User: Which surface of the target does this nanobody cover? The target is a helix-turn-helix domain containing protein from Erysipelotrichales, possibly just one domain of it.

Target: MSKTNKIKSLLALKGVKSVDYTYALGLSRPQALNTKYSRDAFSGDDLIRLAELTGTRLAFIDPRTREPLVLFEADDVKPKDTDD

Starting nanobody: EVQLVESGGGVVQPGGSLRLSCVASRILSRHSIMAWYRQTPGNQRDWLATIFPESGPAYADSVKGRFTVSRDNAKNTVYLQMNSLRPEDTALYYCRDILRGYWGQGTLVTVSS

Co-folded model of the target and the binder:
Amino acid sequence: MSKTNKIKSLLALKGVKSVDYTYALGLSRPQALNTKYSRDAFSGDDLIRLAELTGTRLAFIDPRTREPLVLFEADDVKPKDTDD
Amino acid sequence: EVQLVESGGGVVQPGGSLRLSCVASRILSRHSIMAWYRQTPGNQRDWLATIFPESGPAYADSVKGRFTVSRDNAKNTVYLQMNSLRPEDTALYYCRDILRGYWGQGTLVTVSS
Repeated sequence: MSKTNKIKSLLALKGVKSVDYTYALGLSRPQALNTKYSRDAFSGDDLIRLAELTGTRLAFIDPRTREPLVLFEADDVKPKDTDD
Repeated sequence: EVQLVESGGGVVQPGGSLRLSCVASRILSRHSIMAWYRQTPGNQRDWLATIFPESGPAYADSVKGRFTVSRDNAKNTVYLQMNSLRPEDTALYYCRDILRGYWGQGTLVTVSS
């Protein structure tokens, strides 16, 4: 199963339409997200934004204990306020 | 530059209600995704609610049924209606513009008995 299929499944589970993920990524057109889907091309920042969007946390989980070892936060993606 | 200003915090008794406001310094795009978080001392900010342009509102389980997020684009404002408040809701409440990553200064809510 591709990253794209897992991302779409999470969006559906949480009731978030792909068009809102387009907006969360700062993409101007839905076609740009479709290109990322088609190429299965998602960065760590894309996944951190997905987690915020769906009310979840991106984490590395200990496979034995199932405890989170490292959690990512929304602020790990830098703000885009470099103007003014 | 977009500034977000939260207001409406205060001291209420358990079971009480408050309505928080978040006013943006510029017109929010109809495509803006806005969220509410809260933070207690020594902890990370906890996600509470998000209002999406197309998907509608979403809530953390801890506040579902008690909190309602809404927006008034004519007033450039996002609201958080908080009902049935509990002492564990005591926190500094932040509004966030998800795309730009901005936080407001926060508004303090204290639920004390």

Model: It covers the target's V16 to G26, R49 to R57, and an acidic stretch from E73 to D81. Numbering is sequential along each chain, with no antibody scheme. All structures and outcomes here are computed predictions, and none comes from an experiment.

User: Each step mutates the best nanobody so far, the parent. What does E54G do? In CDR2, E54 rests against the target's V19 and D20, and its backbone hydrogen-bonds to K17 and D20.

Model: It is predicted to be severely damaging, and no reliable binding pose emerges. Glycine probably sacrifices side-chain packing and loosens the loop.

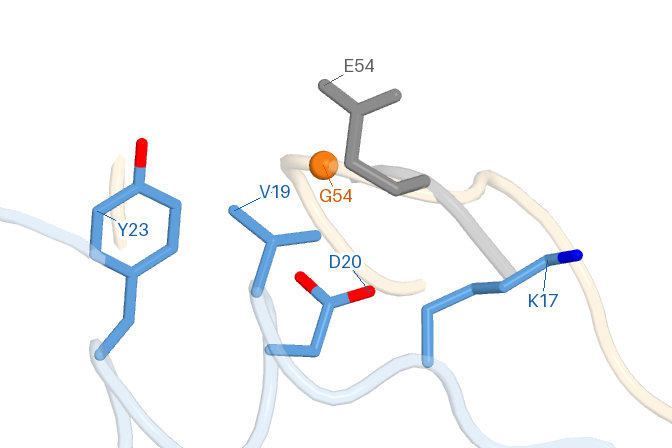
E54G beside the target's K17, V19, D20 and Y23, with the old side chain gray, the new orange and target residues blue. Throughout, dashed lines are the polar contacts of just the one model drawn; the description keeps to bonds found in a majority of the models.

User: And I98Y/Y102N in CDR3? I98 touches the target's E52 and bonds to R49 through its backbone, while Y102 hydrogen-bonds to the target's D81.

Model: The pair is predicted to be tolerated, with no real gain, so the parent stays. Y98 adds contact with the target's L53 and a bond to the E52 backbone, but N102 loses D81. These effects may cancel.

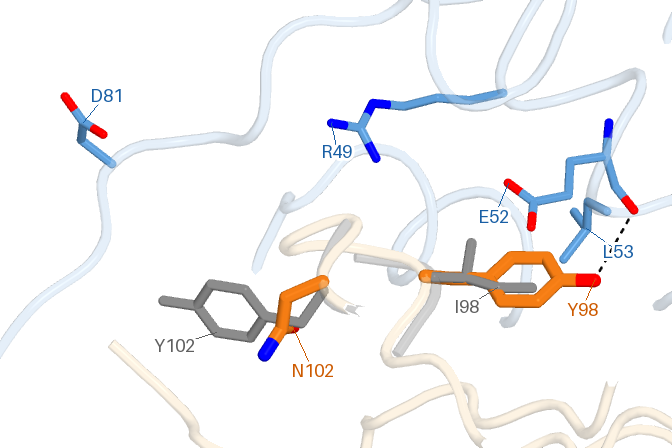
I98Y/Y102N with the target's R49, E52, L53 and D81.

User: What about S55D? This CDR2 serine hydrogen-bonds to the target's D20 and to the backbone of K17.

Model: Severe damage is predicted, with no dependable pose. Aspartate likely replaces a hydrogen-bond donor with a charge that D20 repels.

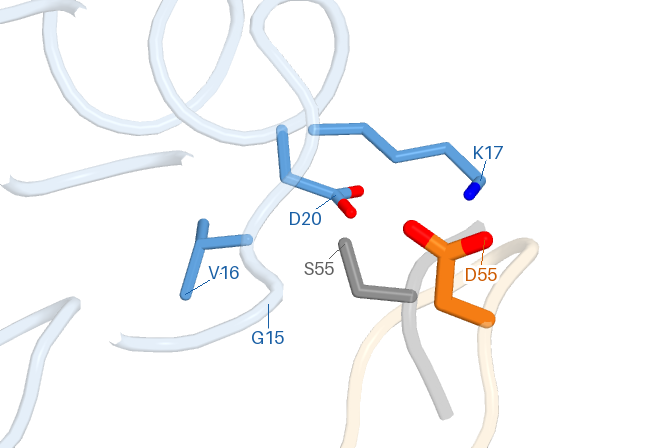
S55D with the target's G15, V16, K17 and D20.

User: How does R96Y/G101P fare in CDR3? R96 forms salt bridges with the target's E52 and D75, and G101 grazes its P79.

Model: This is predicted to be highly damaging, leaving the pose uncertain. Tyrosine cannot form those bridges and proline may distort the loop, so either could be responsible.

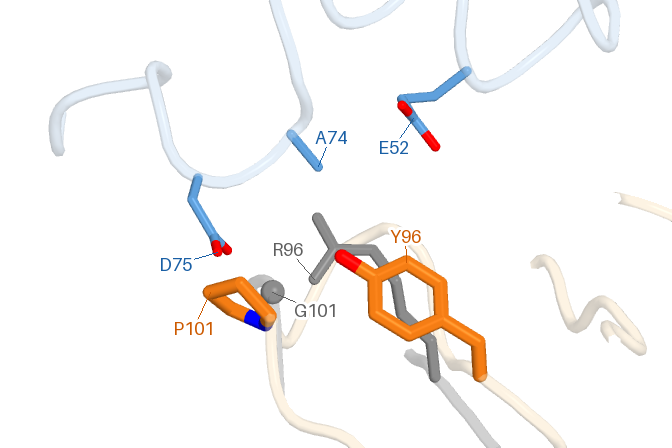
R96Y/G101P with the target's E52, A74 and D75.

User: And I33F/G101N? In CDR1, I33 lies against the target's Y23, A24 and L53, while G101 makes little contact.

Model: The combination is predicted to be damaging. F33 also reaches the target's D20 and N101 bonds to its D75, but the binder's H31, Y37 and Q44 each lose a hydrogen bond. The added bulk may shift the fit.

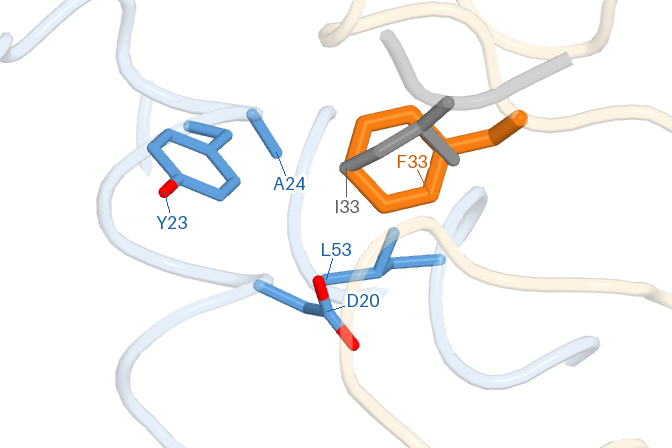
I33F with the target's D20, Y23, A24 and L53.

User: What does E54H do, where glutamate touches the target's V19 and D20?

Model: It is predicted to be advantageous and becomes the parent. Histidine keeps the packing and both backbone bonds, although CDR1 and CDR2 lose some contact with the target's Y23. Unlike glycine, it probably still fills the site while removing a negative charge beside D20.

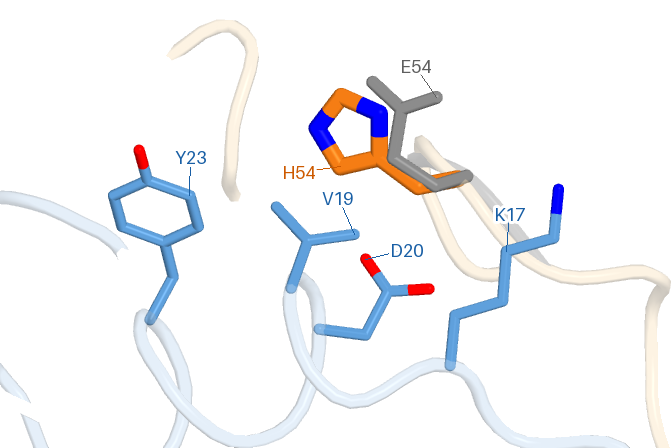
E54H with the target's K17, V19, D20 and Y23.

User: What about F52P? This CDR2 ring sits against the target's V16, D20 and L53.

Model: The prediction is that it is damaging. Proline no longer reaches V16, and the binder's H54 loses its backbone bond to the target's K17. The large ring seems to fill a partly hydrophobic patch and support the loop.

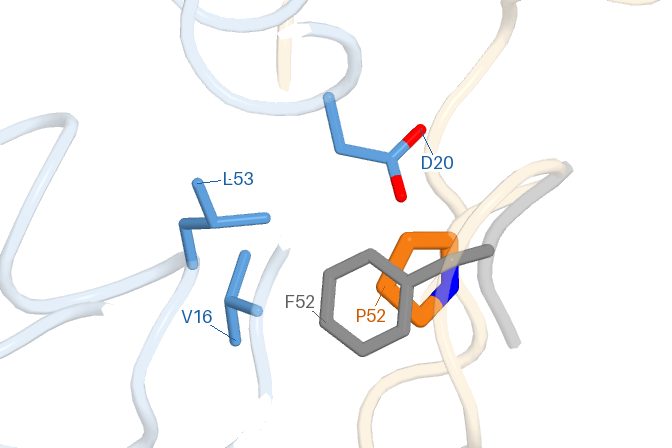
F52P with the target's V16, D20 and L53.

User: And S55Y/R96W? The serine bonds to the target's K17 and D20, and the arginine to its E52 and D75.

Model: Together they are predicted to be severely damaging, and no convincing pose forms. Bulky rings presumably suit these polar sites poorly, though their effects cannot be separated.

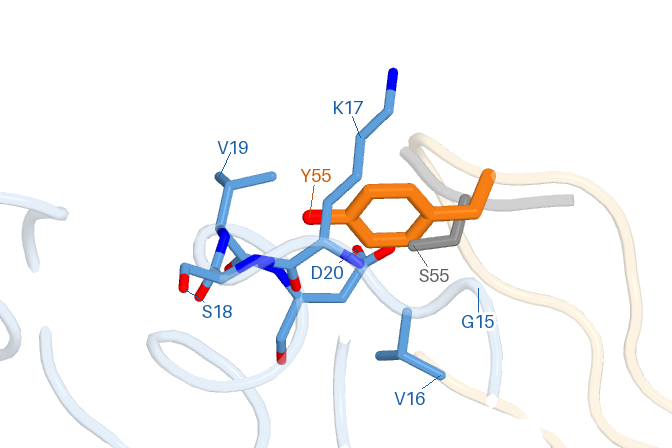
S55Y laid onto the parent's pose, with the target's G15 through D20.

User: How about H31N in CDR1, where histidine leans on the target's Y23?

Model: That is predicted to be tolerated, without displacing the parent. Asparagine also touches Y23, so a ring appears unnecessary here.

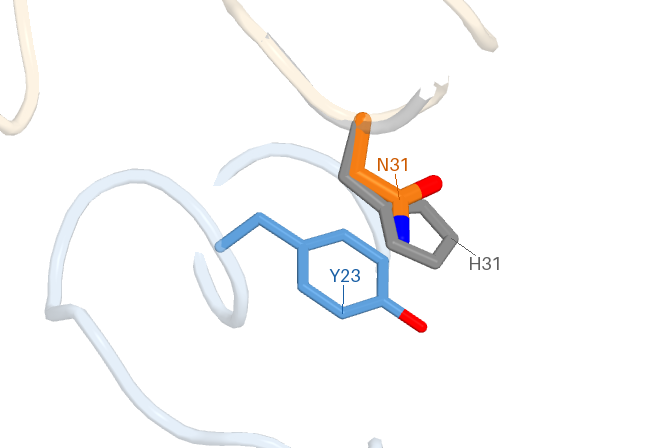
H31N with the target's Y23.

User: What happens with S55Q/L99M? S55 bonds to the target's K17 and D20. In CDR3, L99 touches the target's G26 and K80, and its backbone bonds to R49.

Model: This step is predicted to be very damaging. Q55 bonds to the backbone of the target's G15 and K17 but loses D20, while M99 only brushes the surface. The binder's R96 also loses its bridge to D75. Glutamine may be too long, but methionine could share the blame.

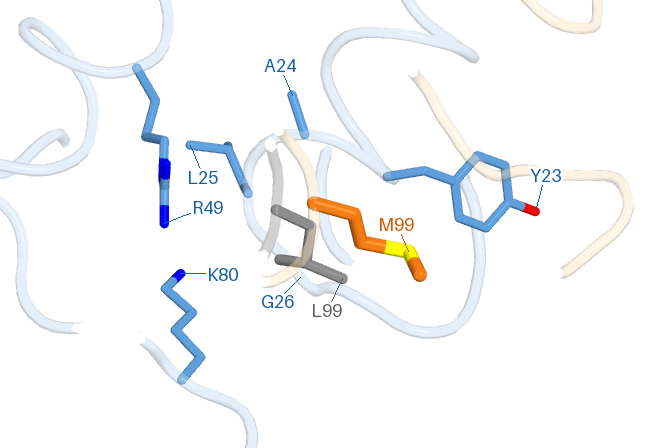
L99M with the target's Y23 through G26, R49 and K80.

User: And I98L, where isoleucine contacts the target's E52 and R49?

Model: The mutation is predicted to be tolerated, and the parent is unchanged. Leucine touches the target's E52 and L53 but drops the backbone bond to R49, which suggests that bond is dispensable.

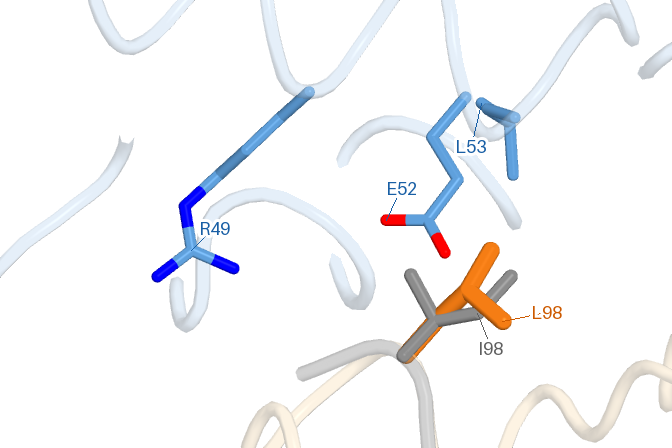
I98L with the target's R49, E52 and L53.

User: What of R96K/I98V? R96 bridges the target's E52 and D75, with I98 also against E52.

Model: These are predicted to be damaging together. K96 bridges only E52, and V98 still touches E52 but loses the bond to the target's R49. The missing D75 bridge is a plausible cause.

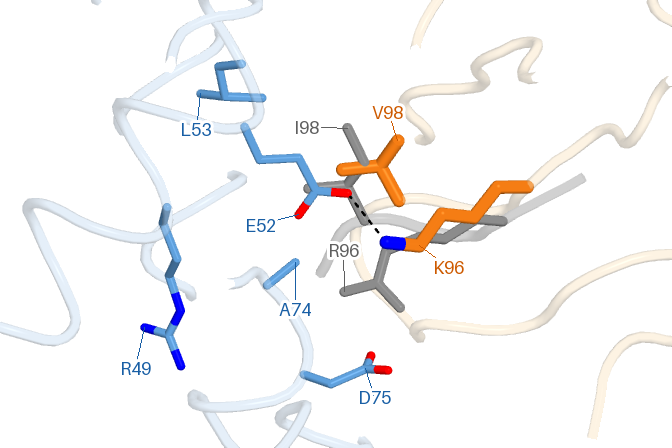
R96K/I98V with the target's R49, E52, L53, A74 and D75.

User: And R96K alone, at that same pair of acids?

Model: It too is predicted to be damaging, so the loss does not require valine. Lysine again bridges only the target's E52, and the binder's W103 loses D75 as well. Arginine's longer, forked side chain probably spans both acids in a way that lysine cannot.

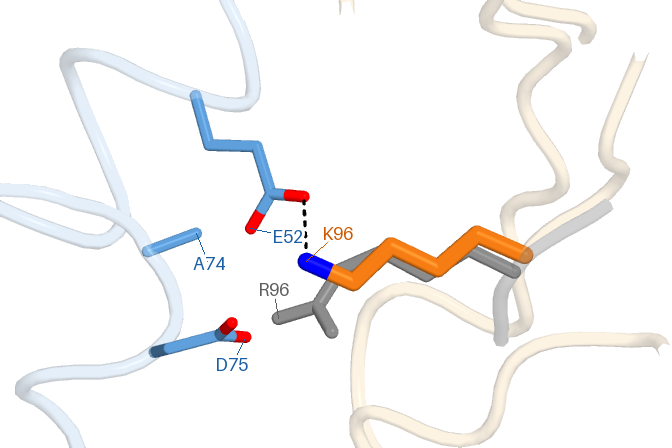
R96K with the target's E52, A74 and D75.

User: How does L99I do? Leucine touches the target's G26 and K80 and bonds to R49.

Model: This one is predicted to be advantageous and is carried forward. Isoleucine keeps the backbone bond and settles against the target's Y23 instead. Its branching may fit that aromatic surface better.

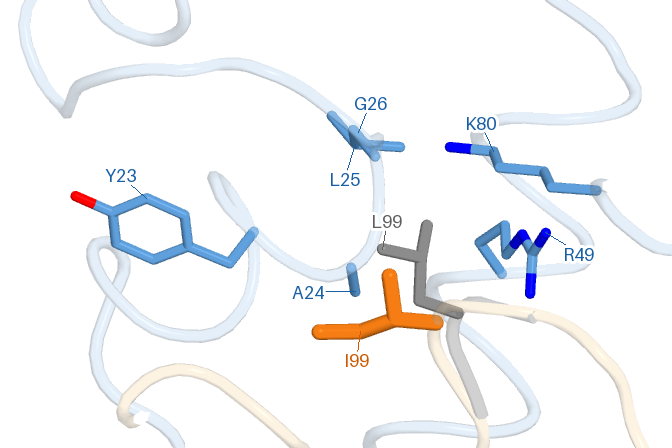
L99I with the target's Y23 through G26, R49 and K80.

User: And P53S/I98V? In CDR2, P53 rests on the target's D20, while I98 contacts its E52 and R49.

Model: The pair is predicted to be advantageous, and both mutations enter the parent. S53 only skims D20, V98 keeps E52, and the binder's R100 gains a salt bridge to the target's D81. That bridge may explain the gain, but neither mutation can be credited alone.

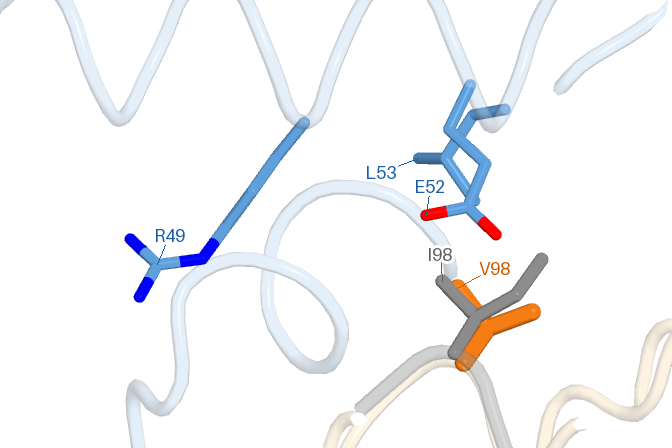
I98V with the target's R49, E52 and L53.

User: What about R30Y? This CDR1 arginine has no stable contact with the target.

Model: It is predicted to be damaging. Tyrosine makes no stable contact either, so the contacts do not explain the result.

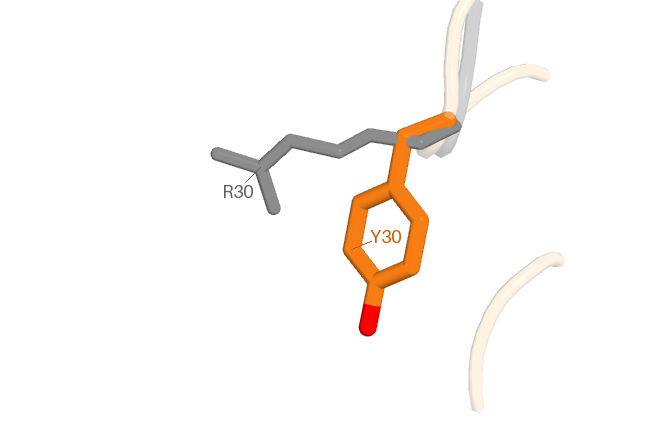
R30Y, with no target residue near enough to draw.

User: And V98S, where valine sits against the target's E52?

Model: Serine is predicted to be tolerated, and the parent stands. It bonds to the target's E52 and R49, while the binder's Y37 loses its bond to E52 and R100 its bridge to D81. The trade looks roughly even.

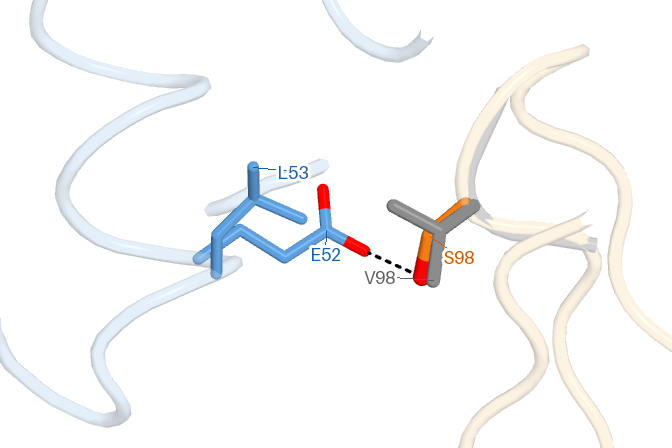
V98S with the target's E52 and L53.

User: Which design is best overall, and what does this target want?

Model: The best carries P53S/E54H/I98V/L99I. It is predicted to be far better than the start, with a confidently modelled interface.

Final nanobody: EVQLVESGGGVVQPGGSLRLSCVASRILSRHSIMAWYRQTPGNQRDWLATIFSHSGPAYADSVKGRFTVSRDNAKNTVYLQMNSLRPEDTALYYCRDVIRGYWGQGTLVTVSS

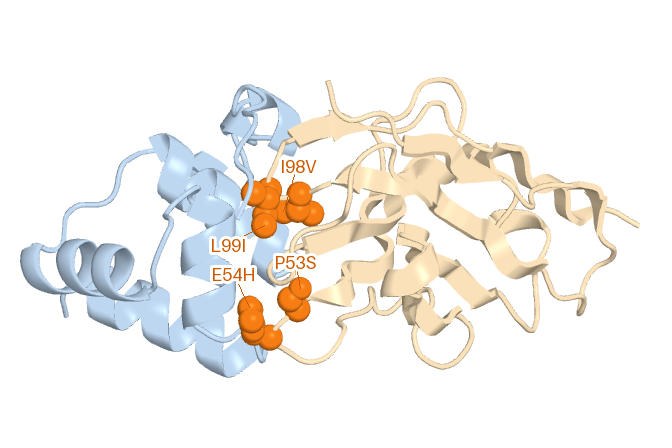
The final complex, with the target pale blue, the binder pale orange and mutated side chains as orange spheres.

The predictions favor two polar anchors on the binder: a small serine at 55, bonding to the target's K17 and D20, and arginine at 96, spanning the target's E52 and D75. Around them, they favor phenylalanine at 52 against the target's V16 and L53, histidine at 54 over V19 and D20, and isoleucine at 99 against Y23. The binder's Y37, W103 and R100 add bonds to the target's acids. Position 98 accepts varied side chains, and 31 accepts asparagine.

They disfavor glycine at 54, proline at 52, tyrosine at 30 and even lysine at 96. Negative charge facing the target's D20 looks best avoided, as does extra bulk at 55, although the larger residues there appear only alongside other mutations.